# Minibinder variants against a Bacilli endonuclease/exonuclease/phosphatase domain protein

The target is an endonuclease/exonuclease/phosphatase domain-containing protein from Bacilli, and the sequence used may be a single domain of it.

Target sequence: MKFLTLNTHSWMEEDPLIKLNNLCDAITRYSFDVIALQEVNQLMTSPIVDQSLLITFSPTNNEHPIKEDNFAFLLQQELQKNGLEYYWTWEPSHIGYDRYDEGVAVLSLKPIQETRSFFASENTAYTDYKSRKVIGIKSENQWFFNLHLGWWQDEHDSFPGQWEKCTALFDTLKGPIFLLGDFNNPAHIRHEGYELVTQNWFDTYHLAEQKDNGLTVAEAIDGWAENQSGLRIDYIFANQPVKTTSSQVIFNNINEPIVSDHFGVVVEIASYT

The site combines loops, helices and a few strand residues, with acidic side chains scattered among aromatic and aliphatic ones. The binder is a helical miniprotein of 71 residues.

Starting binder sequence: MRRYSNRELVALLAALIFQLQREDRRDRDSGASRRRRRRIRRMLAQAPDGAAGVASMSPADRAALQRLANR

Co-folded model of the target and the binder:
């Protein structure tokens, strides 16, 4: 199985339709089994998509209508034209840039059996960009969660509090669980979010038989203005050891064109009997 | 050149508003930058209803929007 996580930055990118097209072309070639996308935006004032175009969409327990410019909707429609019919879900957590419903999406080549949605943040105000929703799907009796979590230190809504809410839900679930996303906590910083997560979760980057340098942010971006050496803040974790054949960064202008201010992470998991 | 759907062009128009705001904060105003911003604002005024709004644009404005989408 192949998994992708990508903080898309979506409609905030320059040349966003060219970048959407390049993302679609790569997905068409790689045929990822599960895709987790963060910063997936739609314009709040755009018209609602007709339900007849949402046949493979599964809502969470929240009703935000899909708008015509939803980044994940447009991606799914283009992939369908290429012969890949992804099942998908999306949910916003807050207003982004005073105009978007900003959310997260999960796409799967296999049908969605169940969905979950919850706030990882203490703050649930839709007008606060620090509001964080986590969504997950169950597919082929395995769980896949998309996380876009906050920084280690925040006076009102720190990473340890957000992670505790996540684990409270995950501890109620059975079977294989994969966490995909932007954790905003660098792997090289000791005694912070990465180390907290890896106490009980396996980093597929470390499990991988073949891997690159793993850096998902190469220069200063929003929230990381002092970054000068690159960061690994996007991860794919598992709740149990899994045979991992490879982990690579994607969309770095070496293997695929740059499509975001983050690079993506691709992991290949071998099947277990 | 790829031909984008009217829904994709709506997403581009929404994103171009943000790029105009960035340019206003950051840039010394040039004649070419000013003309480009005026063209974008004109196209936005003609697409109030999403994909249907794009479909109601003049052929010239739709062609210009397709060229912007292919930069």
């Amino acid at each position: 199985m192949k998994f992708l996580t990508l903080n898309t930055h979506s409609w905030m990118e320059e040349d966003p339709l060219i970048k959407l097209n390049n993302l679609c072309d790569a997905i068409t070639r790689y045929s990822f089994d599960v895709i987790a996308l963060q910063e997936v935006n739609q314009l709040m004032t755009s018209p609602i998509v007709d339900q007849s175009l949402l046949i493979t969409f599964s809502p969470t327990n929240n009703e935000h209508p899909i708008k015509e410019d939803n980044f994940a909707f447009l991606l799914q429609q283009e992939l369908q034209k290429n012969g890949l019919e992804y099942y998908w879900t999306w949910e916003p957590s807050h207003i982004g840039y005073d105009r978007y419903d900003e959310g997260v999406a999960v796409l799967s080549l296999k049908p969605i059996q169940e969905t979950r949605s919850f706030f990882a943040s203490e703050n649930t105000a839709y007008t606060d960009y620090k509001s964080r929703k986590v969504i997950g799907i169950k597919s082929e009796n395995q769980w896949f969660f998309n996380l876009h979590l906050g920084w280690w230190q925040d006076e009102h809504d720190s990473f340890p509090g957000q992670w505790e809410k996540c684990t409270a839900l995950f501890d109620t679930l059975k079977g294989p669980i994969f966490l995909l996303g932007d954790f905003n906590n660098p792997a090289h910083i000791r005694h912070e979010g990465y180390e907290l997560v890896t106490q009980n979760w396996f980093d597929t980057y470390h499990l991988a038989e073949q891997k690159d340098n793993g850096l998902t942010v190469a220069e200063a971006i929003d929230g990381w203005a002092e970054n000068q050496s690159g960061l690994r803040i996007d991860y794919i974790f598992a709740n149990q050891p899994v045979k991992t054949t490879s982990s690579q960064v994607i969309f770095n202008n070496i293997n695929e064109p740059i499509v975001s201010d983050h690079f993506g992470v691709v992991v290949e998991i071998a099947s277990y009997t | 050149m790829r031909r984008y759907s009217n829904r994709e062009l709506v997403a581009l128009l929404a994103a171009l508003i943000f790029q105009l705001q960035r340019e206003d904060r950051r840039d010394r105003d040039s004649g070419a930058s000013r003309r480009r911003r005026r063209r974008i604002r004109r196209m936005l005024a003609q697409a109030p209803d999403g994909a249907a709004g794009v479909a109601s644009m003049s052929p010239a404005d739709r062609a210009a929007l397709q060229r912007l989408a292919n930069r």

All structures and outcomes here are computed rather than measured, so every statement about binding is a prediction from a modeled interface. Each design mutates the best binder so far, called the parent, and is compared with it.

## Design 1: Arg7 to His, Ile17 to Tyr

In the binder's first helix, Arg7 rests against target Glu68, and Ile17 grazes target Arg99. The design is predicted to bind more weakly, and the parent stays.

The variant has no reliable modeled placement, so its contacts are unknown. A shorter, mostly neutral histidine may suit the acidic Glu68 less well, though the bulky tyrosine could also be responsible.

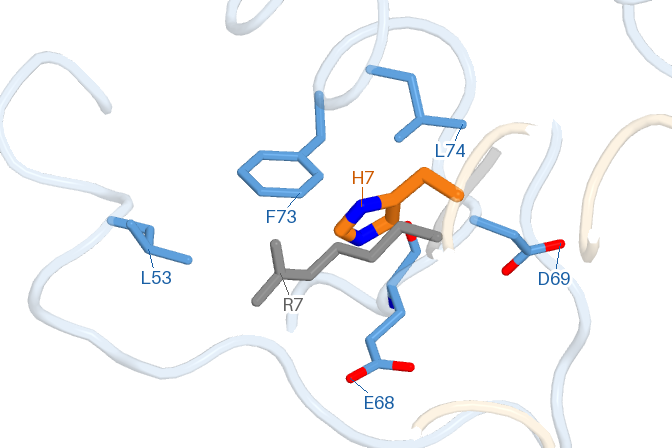
Arg7 to His overlaid on the parent's pose, with the old side chain gray, the new one orange, and target residues including Glu68, Phe73 and Leu74 blue. The close-ups each come from a single predicted structure, whose polar contacts are dashed; some don't hold up in repeat predictions, and the text doesn't count them.

## Design 2: Phe18 to Val, Ala51 to Ile

Binder Phe18, in helix 1, lies against target Met12, Tyr97 and Arg99. Binder Ala51, in helix 3, makes a backbone hydrogen bond to target Glu68. The pair is predicted to be harmful and is dropped.

How this variant docks is uncertain. Valine probably cannot cover the surface that an aromatic ring does, but its effect is not separated from that of Ile51.

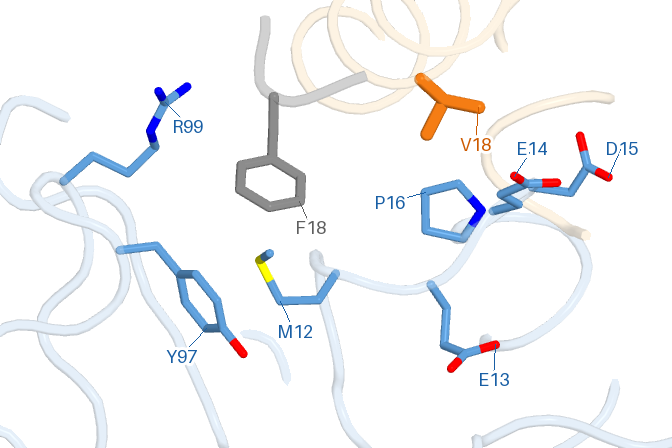
Phe18 to Val on the parent's pose, near target Met12, Tyr97 and Arg99.

## Design 3: Glu8 to Leu, Ala45 to Arg

Glu8, in binder helix 1, touches target Leu17 and Leu74 and sits near the like-charged target Glu78. Ala45, in binder helix 2, has no lasting target contact. Weaker binding is predicted, so neither mutation is kept.

Leucine would seem a natural match for the target leucines and would remove the charge repulsion. With no dependable pose, the contacts cannot explain the loss.

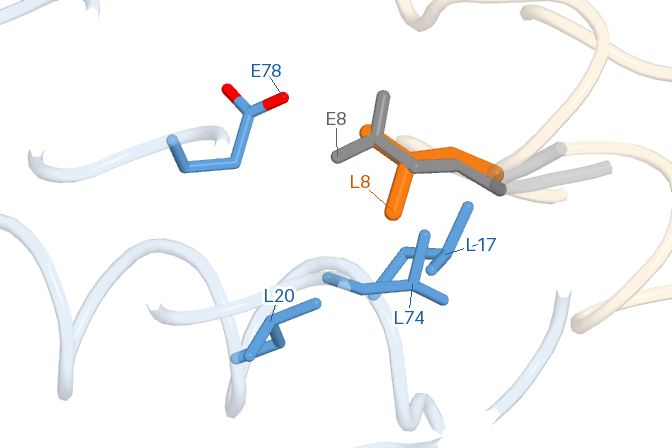
Glu8 to Leu beside target Leu17, Leu20, Leu74 and Glu78.

## Design 4: Arg2 to Ser, Ala69 to Leu

Arg2, in the binder's opening loop, contacts target Asn21 and forms a salt bridge with target Glu78. Ala69, in binder helix 4, brushes target Leu17 and Ile18. This design is predicted to bind more weakly and is set aside.

No trustworthy pose emerges. Serine cannot form the salt bridge, which is a plausible cost, although Leu69 may contribute.

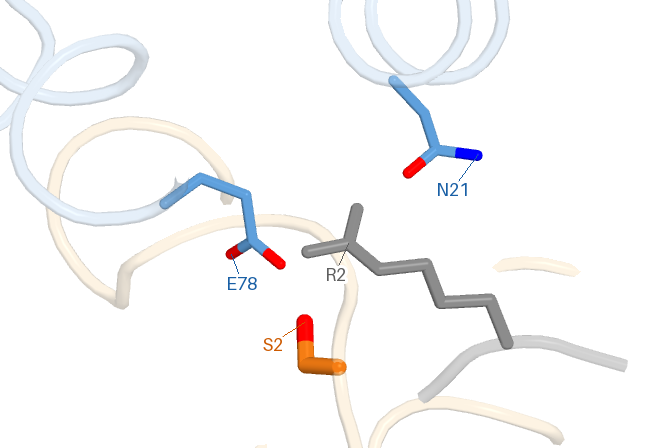
Arg2 to Ser on the parent's pose, with target Asn21 and Glu78.

## Design 5: Phe18 to Leu, Arg22 to Lys

Binder Phe18 meets target Met12, Tyr97 and Arg99, while Arg22, a helical turn later, only skims Met12. The mutations are predicted to be harmful, leaving the parent in place.

The binding geometry is unresolved. Since hydrophobicity and charge are both preserved, the loss may reflect shape, such as the missing flat ring.

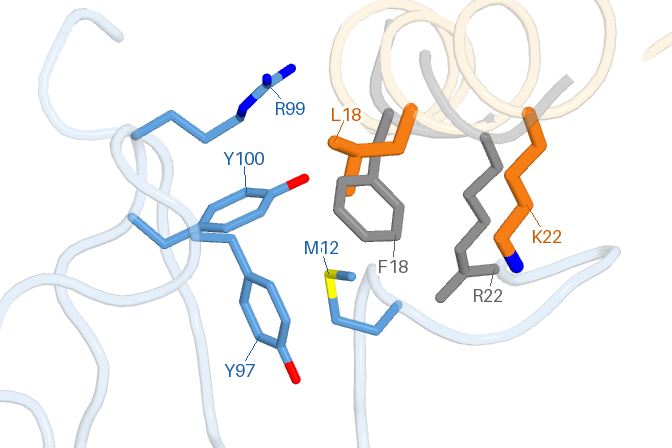
Phe18 to Leu and Arg22 to Lys, with target Met12, Tyr97, Arg99 and Tyr100.

## Design 6: Gln21 to Val, Arg71 to Pro

Gln21, in binder helix 1, hydrogen bonds to target Arg99. The binder's last residue, Arg71, lightly touches target Asp15 and Ile18. Predicted binding weakens, and the parent is retained.

The model gives no firm placement. Valine's side chain cannot hydrogen bond, and proline removes a positive charge near an acidic residue, so either could matter.

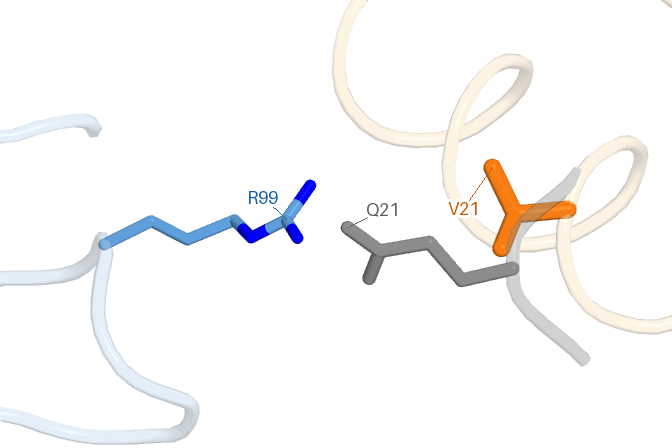
Gln21 to Val on the parent's pose, next to target Arg99.

## Design 7: Arg2 to Ser, Glu8 to Phe

Binder Arg2 touches target Asn21 and pairs with Glu78, while binder Glu8 lies on target Leu17 and Leu74. The combination is predicted to bind more weakly and is discarded.

Again the pose is uncertain. Both designs containing Ser2 fall behind, as do both with a hydrophobic residue at position 8, but neither change appears alone.

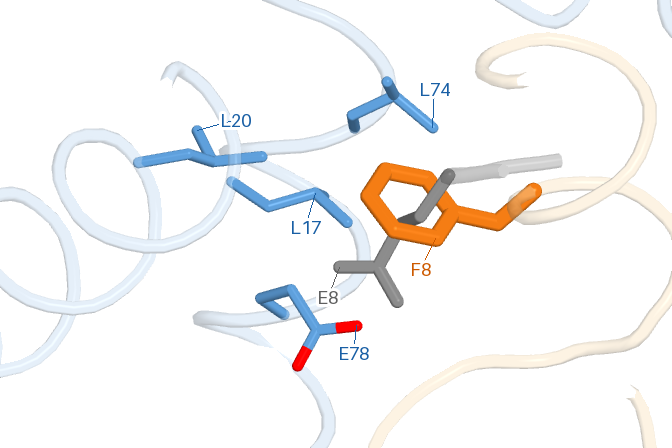
Glu8 to Phe among target Leu17, Leu20, Leu74 and Glu78.

## Design 8: Phe18 to Arg, Gln21 to Asn

Both binder residues engage target Arg99, Phe18 through packing and Gln21 through a hydrogen bond. Replacing them is predicted to be harmful, so the starting sequence remains the parent.

No reliable contacts can be read. The new arginine might repel Arg99, and asparagine may be too short to keep the hydrogen bond.

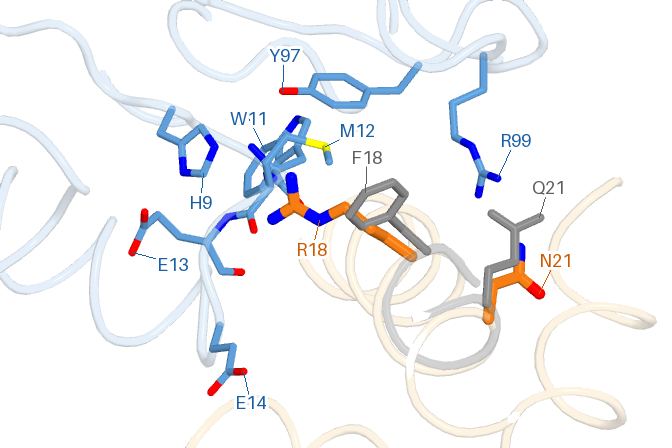
Phe18 to Arg and Gln21 to Asn on the parent's pose, near target Trp11, Met12, Tyr97 and Arg99.

## Design 9: Leu12 to Gly, Arg39 to Gln

Leu12, in binder helix 1, presses against target Pro16 and Leu17. Arg39, in binder helix 2, has no consistent target partner. The design is predicted to bind far more tightly and becomes the parent.

Gly12 makes only glancing contact with target Trp11, Pro16 and Leu17. Gln39 hydrogen bonds to target Glu14 and Asp15, including the Asp15 backbone. Binder Arg7 gains target Phe73 and Leu74, and binder Leu16 reaches Pro16, while binder Ala14 loses target Leu43 and binder Ala51 loses its bond to target Glu68.

Removing the leucine may let helix 1 settle differently while glutamine secures the acidic loop. Neither mutation can be credited alone.

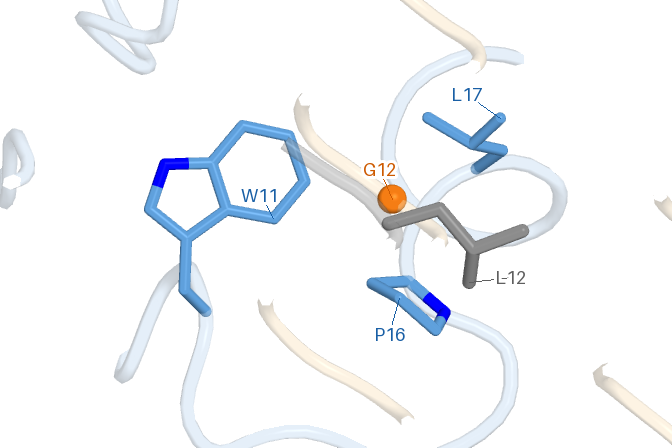
Leu12 to Gly facing target Trp11, Pro16 and Leu17.

## Design 10: Arg2 to Gln, Arg7 to Asn

In this parent, binder Arg2 hydrogen bonds to target Asn21 and forms a salt bridge with Glu78. Binder Arg7 forms another with target Glu68 and lies along Phe73 and Leu74. The variant is predicted to bind far more weakly and is dropped.

Gln2 holds no stable contact, and Asn7 retains only packing against Glu68. Binder Glu8 now touches the like-charged Glu78. Losing the long, positive side chains beside these target glutamates is the likely cause.

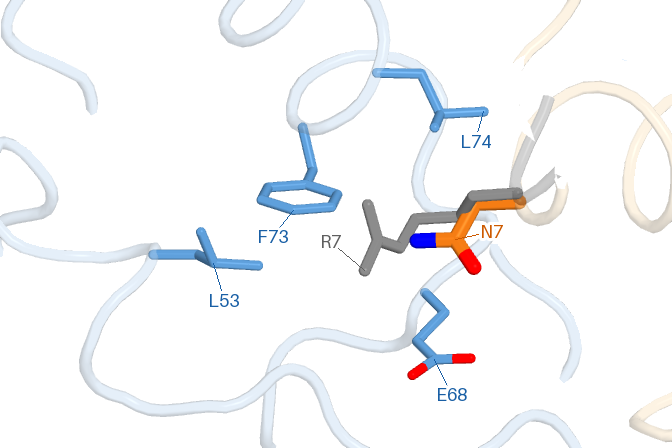
Arg7 to Asn with target Leu53, Glu68, Phe73 and Leu74.

## Design 11: Met43 to Leu

Met43, in binder helix 2, sits against target Leu17. The mutation is predicted to be helpful and is carried forward.

Binder Leu43 keeps the same partner. Binder Ala14 gains a backbone hydrogen bond to target Arg99, and binder Ser56 meets target Pro47. Meanwhile, binder Arg7 leaves target Phe73 and Leu74, and binder Glu8 leaves Leu74. The less flexible leucine may pack at a lower entropic cost, though these mixed shifts do not settle the reason.

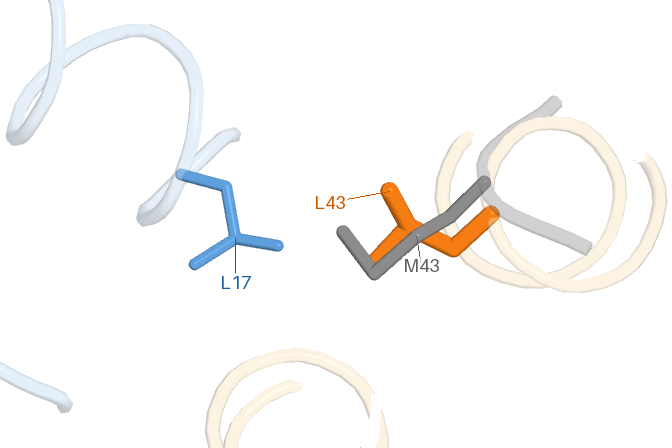
Met43 to Leu beside target Leu17.

## Design 12: Ala15 to Gln, Gln19 to Val

In binder helix 1, Ala15 nestles against target Trp11, and Gln19 hydrogen bonds to the backbone of target Trp11 and Glu13. The pair is predicted to be very harmful, and the parent stands.

The variant lacks a dependable pose. Glutamine may be too large beside the tryptophan, and valine cannot replace the side-chain hydrogen bonds of Gln19.

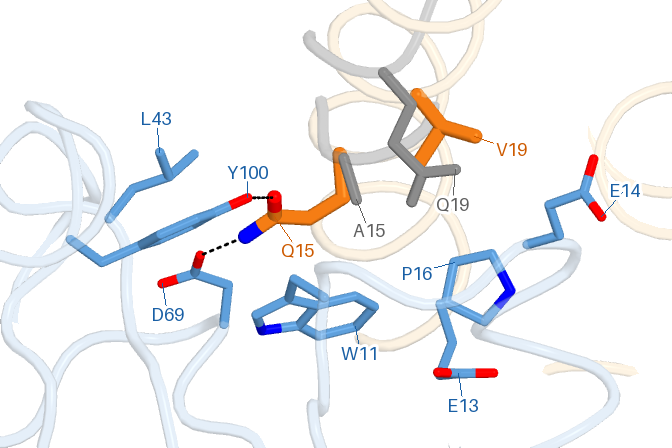
Ala15 to Gln and Gln19 to Val, near target Trp11, Glu13, Glu14 and Pro16.

## Design 13: Arg36 to Leu

Arg36, in binder helix 2, lies against target Glu14 and forms a salt bridge with it. The mutation is predicted to be harmless, with no clear gain, so the parent is unchanged.

Leu36 still touches Glu14. Binder Gln39 gains a hydrogen bond to Glu14 and binder Gln19 meets target Met12, while the contacts of binder Ala14 and Ser56 disappear. These exchanges may offset the missing salt bridge.

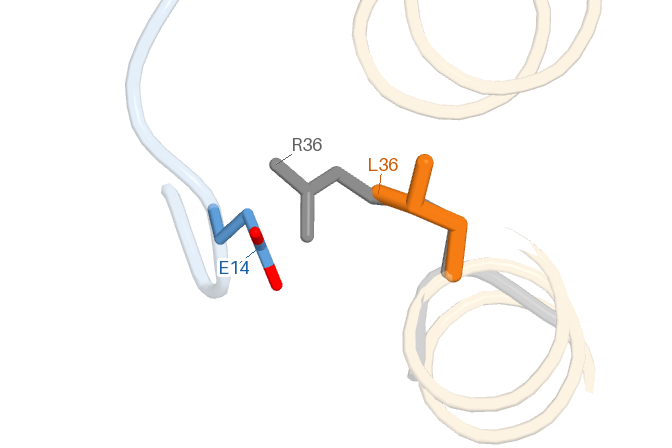
Arg36 to Leu next to target Glu14.

## Design 14: Arg36 to Lys

The parent still has Arg36 paired with target Glu14. With lysine there, predicted binding is about the same, and the mutation is not adopted.

Lys36 scarcely reaches Glu14, and binder Glu8 trades target Leu17 for Leu74. Together with the leucine result, this suggests that the salt bridge adds little.

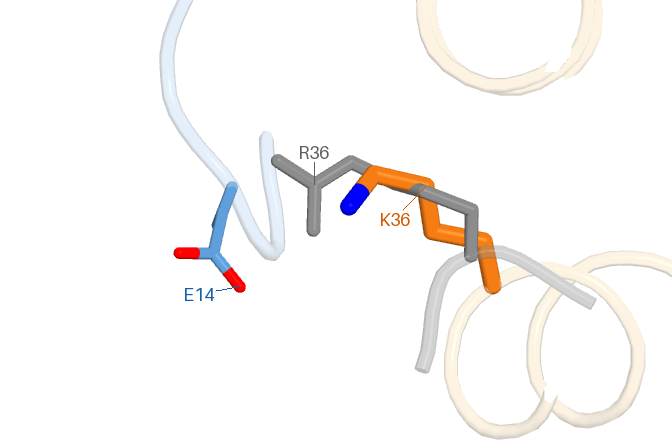
Arg36 to Lys next to target Glu14.

## Design 15: Arg36 to Leu, Gly53 to Val

Binder Arg36 pairs with target Glu14, whereas Gly53, in binder helix 3, has no persistent target contact. The design is predicted to bind more tightly, and both mutations are kept.

Leu36 rests on Glu14, and Val53 gains no steady partner. Binder Arg7 regains target Phe73 and Leu74, and binder Glu8 regains Leu74. The contacts of binder Ala14 and Ser56 are lost, as is a salt bridge from binder Asp61 to target Arg99.

Because Leu36 alone is neutral, the gain points to Val53, at least alongside Leu36. Direct contacts do not explain it, and an effect on the binder's own packing is one possibility.

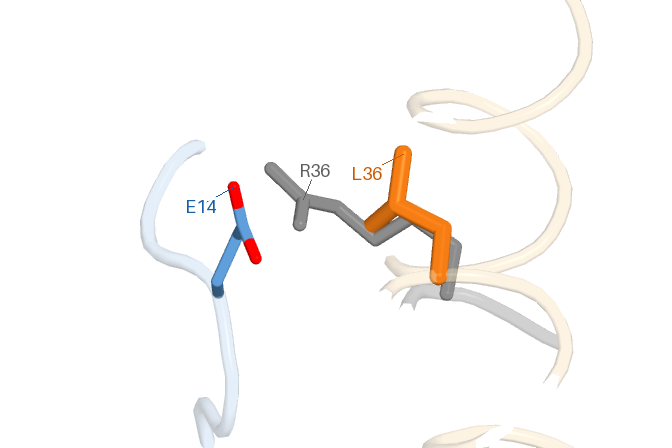
Arg36 to Leu in the double mutant, with target Glu14.

## The final design

Design 15 ranks highest and is predicted to bind far more tightly than the start. It carries Leu12 to Gly, Arg36 to Leu, Arg39 to Gln, Met43 to Leu and Gly53 to Val.

Final binder sequence: MRRYSNRELVAGLAALIFQLQREDRRDRDSGASRRLRRQIRRLLAQAPDGAAVVASMSPADRAALQRLANR

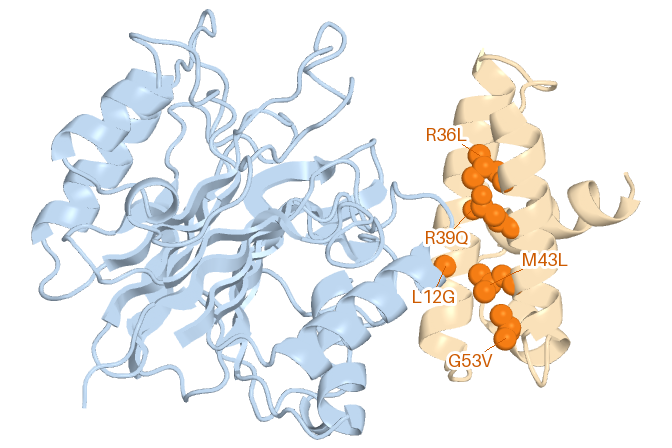
The whole final complex, with the target pale blue, the binder pale orange and side chains that differ from the start as orange spheres.

## What this target wants from a binder

The predictions favor an interface led by helix 1 and the loop before it, although most evidence comes from paired mutations. Arginines at binder positions 2 and 7 complement target Glu78 and Glu68. An aromatic ring at 18 covers target Met12, Tyr97 and Arg99, and small residues at 11, 12 and 15 leave room for target Trp11 and Pro16.

Glutamines at binder positions 19 and 39 hydrogen bond to the target loop from Trp11 to Asp15. Leucine is favored over methionine at 43, against target Leu17. Position 36 accepts arginine, lysine or leucine, and valine at 53 appears to help indirectly.

The predictions disfavor designs that shorten the arginines at 2 and 7, replace Phe18 or Gln21, or enlarge Ala15 while removing Gln19. They also give no support to a hydrophobic residue at binder position 8, despite the target leucines beside it.